Biochemist: The starting design is an 87-residue minibinder against TsaE, a tRNA threonylcarbamoyladenosine biosynthesis protein from Gammaproteobacteria.

Target: MSKMTLQLCAESEVEMVCLGKRIAKALNYPIVITLAGDLGAGKTTLARGILNQLGHSGHVKSPTFSIVEIYEINSCRVAHFDMYRVKDPEELQFFGFHEYFDASDLILIEWPEQISTVEIGIDLEIKFMMVGNTRNLIFNSISESGDITLNKLI

Starting binder: MRPMNPAAQLAFFFARIYSALDDGDYERLRELVEEFKAFVVKSFGGTSEEFERLYSEVKEALARGDDEDIYKKYFALQVYSLAKARQ

Here is the predicted structure of the unmutated complex.
Amino acid sequence: MSKMTLQLCAESEVEMVCLGKRIAKALNYPIVITLAGDLGAGKTTLARGILNQLGHSGHVKSPTFSIVEIYEINSCRVAHFDMYRVKDPEELQFFGFHEYFDASDLILIEWPEQISTVEIGIDLEIKFMMVGNTRNLIFNSISESGDITLNKLI
Amino acid sequence: MRPMNPAAQLAFFFARIYSALDDGDYERLRELVEEFKAFVVKSFGGTSEEFERLYSEVKEALARGDDEDIYKKYFALQVYSLAKARQ
């Protein structure tokens, strides 16, 4: 099992968006990325940077109530999940959870700990640590696709 | 783009509909509900009696404008439609 670790930081919303754009350029599709961190850590800001680089110009919010937001951008299909409100992971089947994995090029999952019992193929884990105004992002690759993505970020 | 089977296409409709409901965008929501039925007709060659009953309940809930009722009625339609698409 290959496992790489990379740490990057952002000291502003602008820097977080820029990190998102760097990540988007490095992605090895298809890829599943988890975004783990407390409220206000910058998870959705990073997701916005990724989506902006892919060509999305509209609003980006965390789908806390809707659980998923989808984007179809220049032949790339993205599913952005927020699992914060998920109480019973077995309910995900009624929302078509696995169908999104089958159909999407990029999966972004906020609050992945809420579905830790669900078997999914995670490729890259990003943990957000808040230290004052600084956000430290710790990247852990889980798969070959994650390894390839991290190698491009270096 | 990756090809989508009918169940995946339904799931993507569900995501757009819930997003519109969450935003309170009733104009968009009504449009999406109509597009959803058109997709079902096109992809499955028609609709069942149970689909039509559930669909009419969604339309009635939209007319009343009660978010809780709209969610409940649409969820039932979603569960039915997805189960059929997976068979």

How does the binder sit?

Structural biologist: Its helix 1 lies across target I70, E99 and Y100, its N-terminal loop reaches target R77, and helix 4 meets target F94 and F95. All structures and binding outcomes here are computational estimates, not measurements. Each variant is compared with the best design so far, the reference.

Biochemist: What do the binder replacements M4E and F75Y do?

Structural biologist: Predicted affinity falls sharply. Loop residue 4 trades packing against target R77 and A103 for a salt bridge to R77, and binder R2 loses its backbone hydrogen bond there. In helix 4, Y75 loses target F95. Either replacement could be responsible.

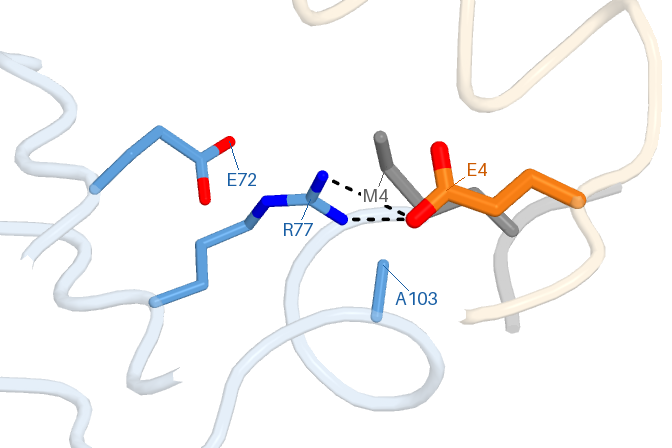
M4E beside target E72, R77 and A103, with the old side chain gray, the new one orange and target residues blue. The close-ups each come from a single predicted structure, whose polar contacts are dashed; the text follows the consensus of the predictions, so the two can differ.

Biochemist: And S19D with F75M?

Structural biologist: Computed binding goes down. Binder S19 hydrogen-bonds to target E69, whereas aspartate puts a like charge beside it, probably causing repulsion. Binder M75 keeps target F94 but loses F95.

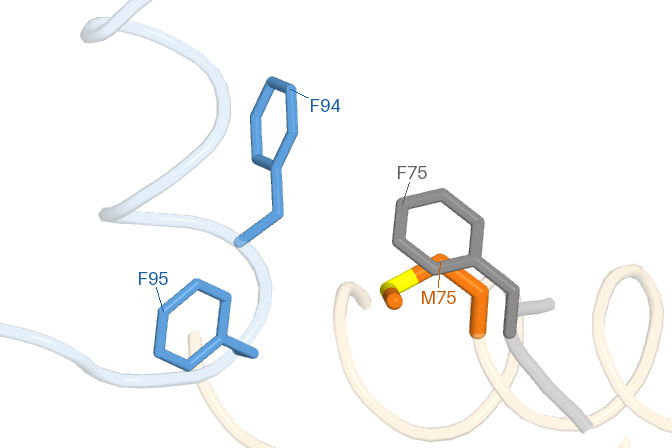
F75M with target F94 and F95.

Biochemist: What about R2K and A11V?

Structural biologist: Predicted affinity falls. The shorter lysine loses arginine's contacts with target S104 and D105. Valine in helix 1 adds packing against target G96, E99 and Y100, so extra contact alone guarantees nothing.

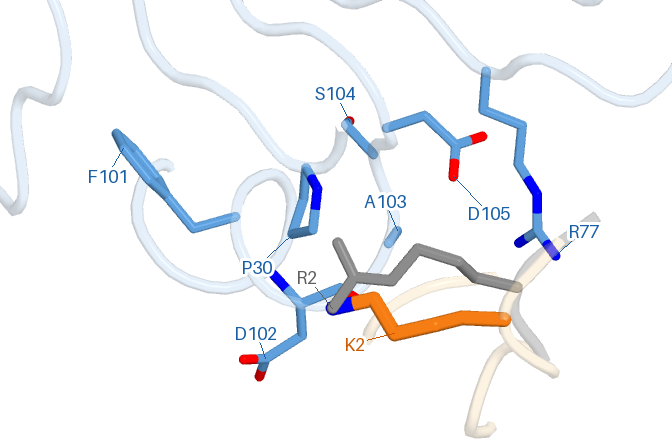
R2K near target R77, D102, S104 and D105.

Biochemist: How do A8E and R16Y fare?

Structural biologist: Predicted affinity rises, and this variant becomes the reference. In helix 1, Y16 keeps target I70 and adds a hydrogen bond to E72. Binder E8 extends its packing from target E99 to A103, despite the like charge of nearby D102. Either gain may matter.

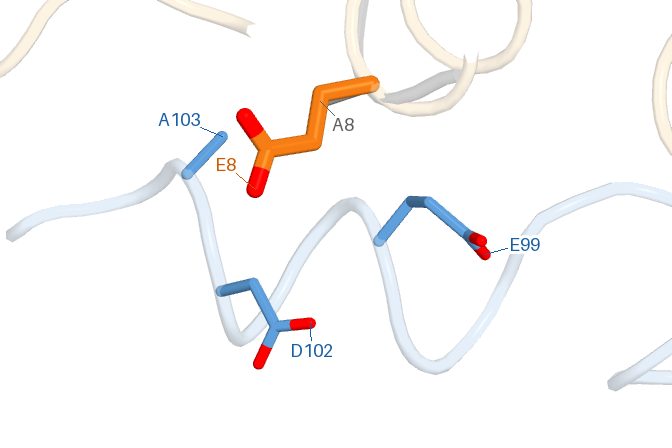
A8E with target E99, D102 and A103.

Biochemist: Then M1S with Y18L?

Structural biologist: Computed binding goes up, and both replacements join the reference. Binder S1 hydrogen-bonds to the backbone of target S75, where methionine only packs, perhaps anchoring the loop. Binder L18 touches target S66, as tyrosine does. Binder D22 gains target F65 but loses its salt bridge to K61.

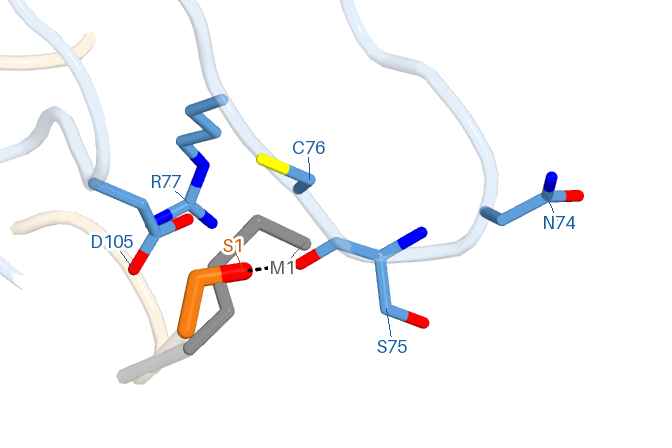
M1S near target S75, C76 and R77.

Biochemist: What happens with D22N and R64G?

Structural biologist: Predicted affinity holds about level, so the reference stays. Binder D22 hydrogen-bonds to the target's loop backbone at T64, F65 and S66, while asparagine merely grazes S66. Binder position 64, in helix 3, has no stable contact either way. The contacts don't explain this tolerance.

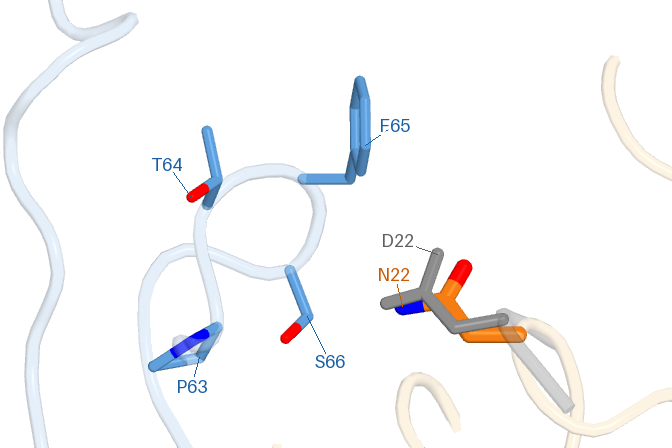
D22N with target P63, T64, F65 and S66.

Biochemist: And D22N paired with P6V?

Structural biologist: Computed binding is again essentially unchanged, and neither is kept. Binder position 6 makes no lasting contact before or after, and N22 again loses the hydrogen bonds, suggesting they contribute little net benefit.

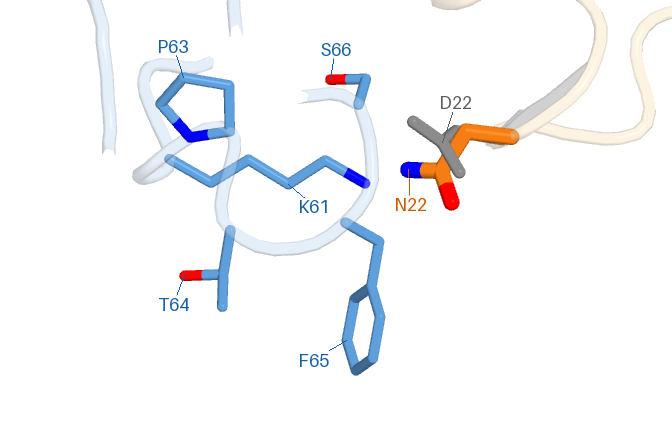
D22N near target K61, F65 and S66.

Biochemist: What about D67P and F75M, in helix 4?

Structural biologist: Predicted affinity falls. The new residues still touch target F65 and F95 respectively, though binder Q78 stops packing against F95. Methionine may suit this aromatic patch less well, but proline could also disturb the helix.

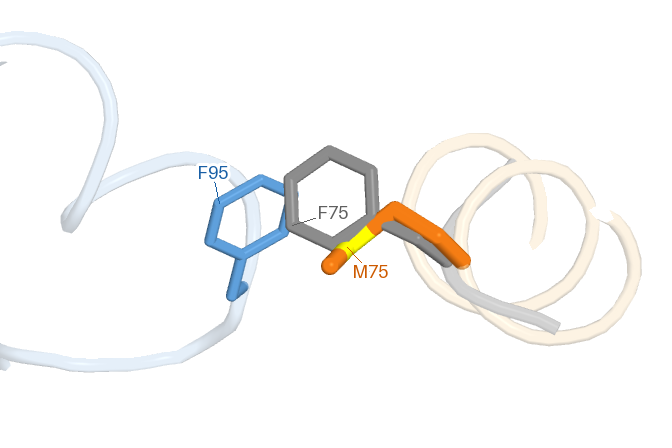
F75M beside target F95.

Biochemist: How about M4V with D22E?

Structural biologist: Computed binding goes down. Valine, probably too short, only brushes target R77 and A103, where methionine rests. Binder E22 exchanges aspartate's bonds to the target backbone for a salt bridge to K61 and a hydrogen bond to S66.

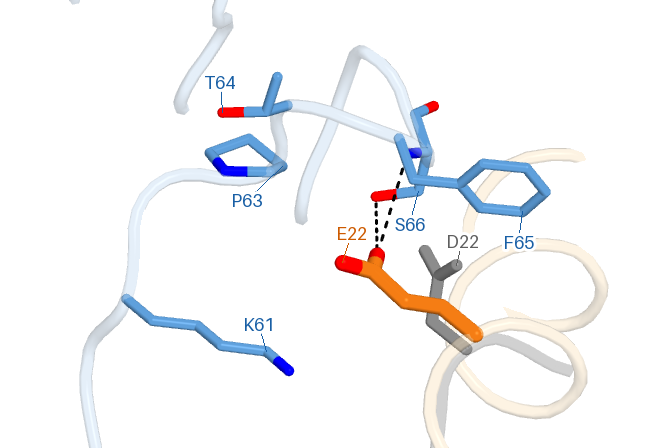
D22E with target K61, F65 and S66.

Biochemist: And S1P with E68D?

Structural biologist: Predicted affinity hardly moves, and the reference stands. Proline packs against target S75 and R77 without serine's hydrogen bond, so that bond looks dispensable. Shortening binder E68 removes its contact with target F65.

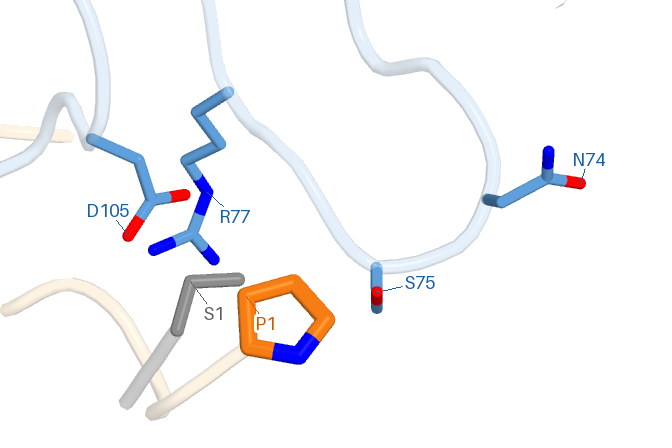
S1P near target S75 and R77.

Biochemist: What do M4D and Q78V give?

Structural biologist: Computed binding goes down steeply, and the variant cannot be placed reliably, so its contacts are unknown. Aspartate may fail to reproduce methionine's packing against target R77 and A103, and valine's side chain cannot make glutamine's hydrogen bond to the target F95 backbone.

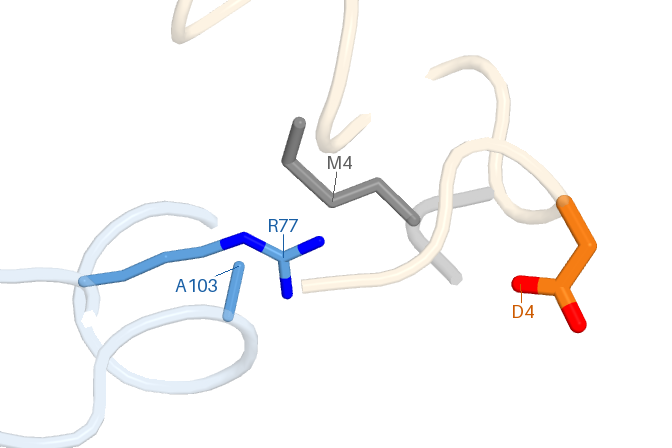
M4D with target R77 and A103, the variant laid onto the earlier design's pose.

Biochemist: What about A15Y and D67L?

Structural biologist: Predicted affinity falls a long way, with no dependable binding position. Binder A15 sits against target I70 and Y100, where tyrosine may not fit. Replacing binder D67, which touches target F65, could also contribute.

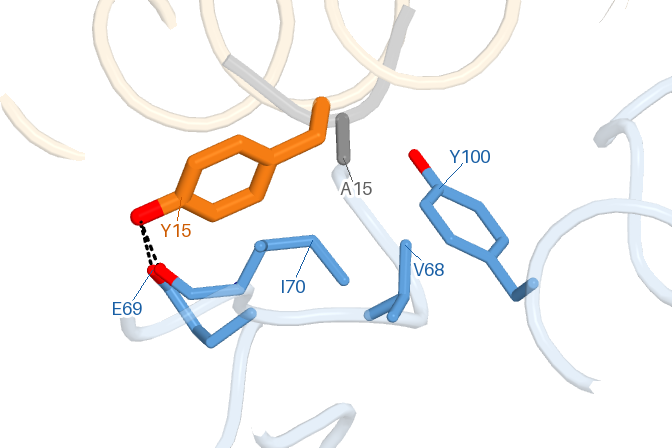
A15Y near target V68, I70 and Y100.

Biochemist: And E8Q with F14A?

Structural biologist: Computed binding goes down. Glutamine keeps the packing against target E99 and A103 while removing the like charge near D102. Binder A14 still touches target F95, but presumably covers it less well than a ring does.

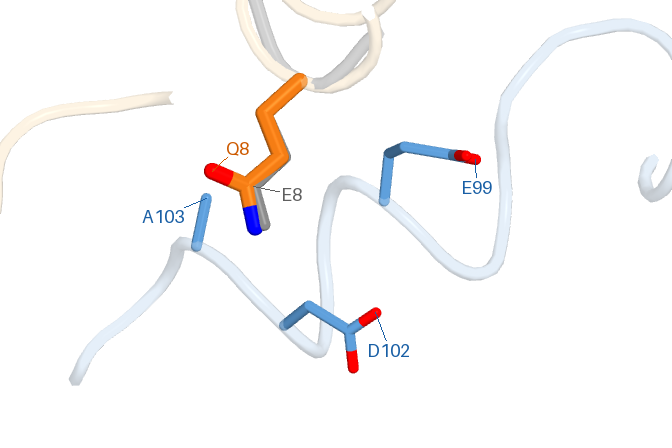
E8Q with target E99, D102 and A103.

Biochemist: Suppose E8Q comes with Q78F?

Structural biologist: Here too predicted affinity falls. Binder Q8 packs as before, while F78 touches target F95 without the hydrogen bond to its backbone. That loss may matter, though E8Q, shared by both variants, could itself be costly.

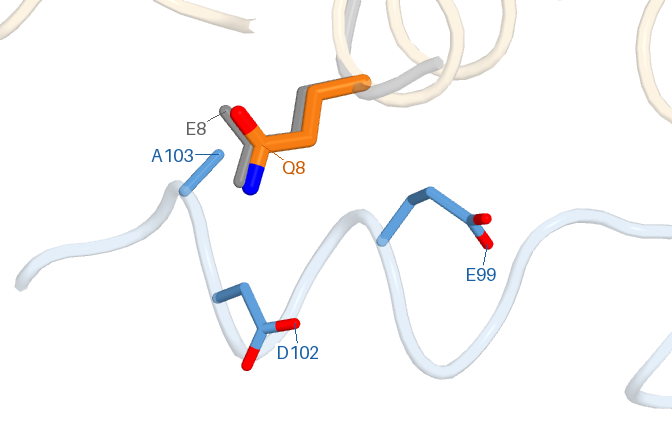
E8Q beside target E99, D102 and A103.

Biochemist: How do R2K and L18Y fare?

Structural biologist: Computed binding goes down markedly. Lysine loses arginine's hydrogen bond to the target D102 backbone, while the restored tyrosine still meets target S66. Both lysine variants lose contacts here, suggesting arginine's branched head fits better, though R2K never appears alone.

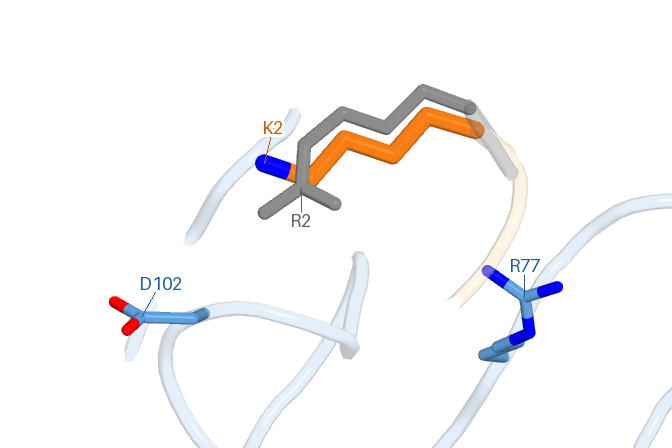
R2K with target R77 and D102.

Biochemist: What about A11R and D23W?

Structural biologist: Predicted affinity falls heavily, and no trustworthy pose emerges. Binder A11 nestles against target G96 and Y100, probably leaving too little room for arginine. Tryptophan also cannot keep binder D23's salt bridge to target K61.

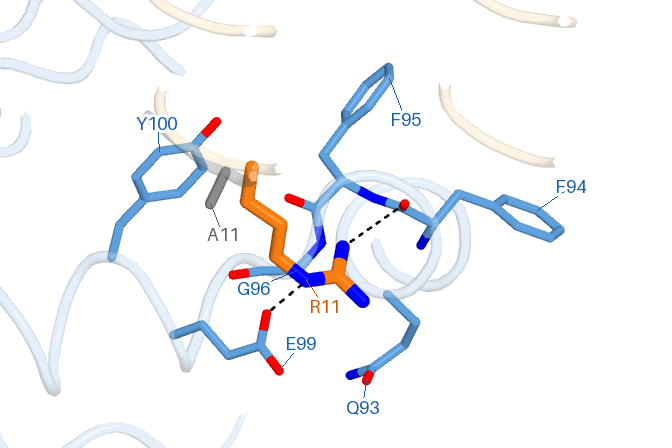
A11R near target G96, E99 and Y100.

Biochemist: And A15L with D22S?

Structural biologist: Computed binding goes down by a large margin. Leucine adds target V68 to I70 and Y100, but binder Y16 loses target I70 and E72, as though the extra bulk displaces helix 1. Binder S22 keeps no stable hold on the target loop.

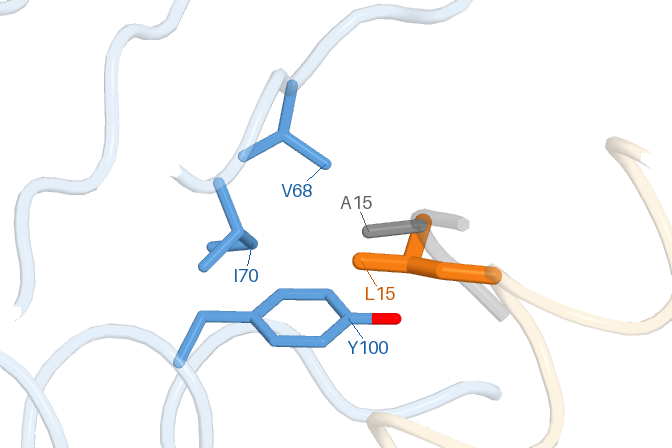
A15L with target V68, I70 and Y100.

Biochemist: Which design is best overall?

Structural biologist: The one carrying M1S, A8E, R16Y and Y18L, with a confidently modelled interface and predicted affinity far above the start.

Final binder: SRPMNPAEQLAFFFAYILSALDDGDYERLRELVEEFKAFVVKSFGGTSEEFERLYSEVKEALARGDDEDIYKKYFALQVYSLAKARQ

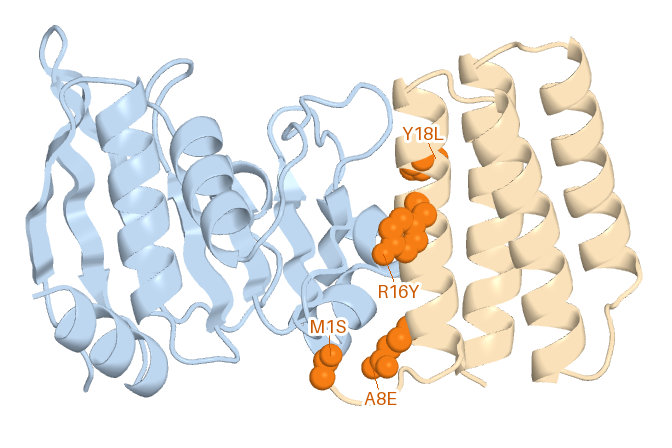
The final complex, with the target pale blue, the binder pale orange and side chains that differ from the start as orange spheres.

Biochemist: So what does this target want from a binder?

Structural biologist: Replacements come in pairs, so individual preferences are inferences. The predictions favor a helix lying close against target I70 and Y100, with small binder residues at 11 and 15 beside aromatic F12 and Y16, and E8 reaching target A103. In the binder's loop, they favor arginine at 2 for hydrogen bonds to the target backbone and a long, nonpolar methionine at 4 against target R77 and A103. Around target F95, they favor phenylalanines at binder 14 and 75 and a hydrogen-bonding glutamine at 78. Leucine appears preferable to tyrosine at binder 18, and D23 supplies an acid for target K61.

Binder positions 1, 6, 64 and 68 tolerate the other residues tried there in the level variants, and 22 accepts asparagine. The predictions disfavor bulk at binder 11 or 15, acids at 4 or 19, and lysine at 2.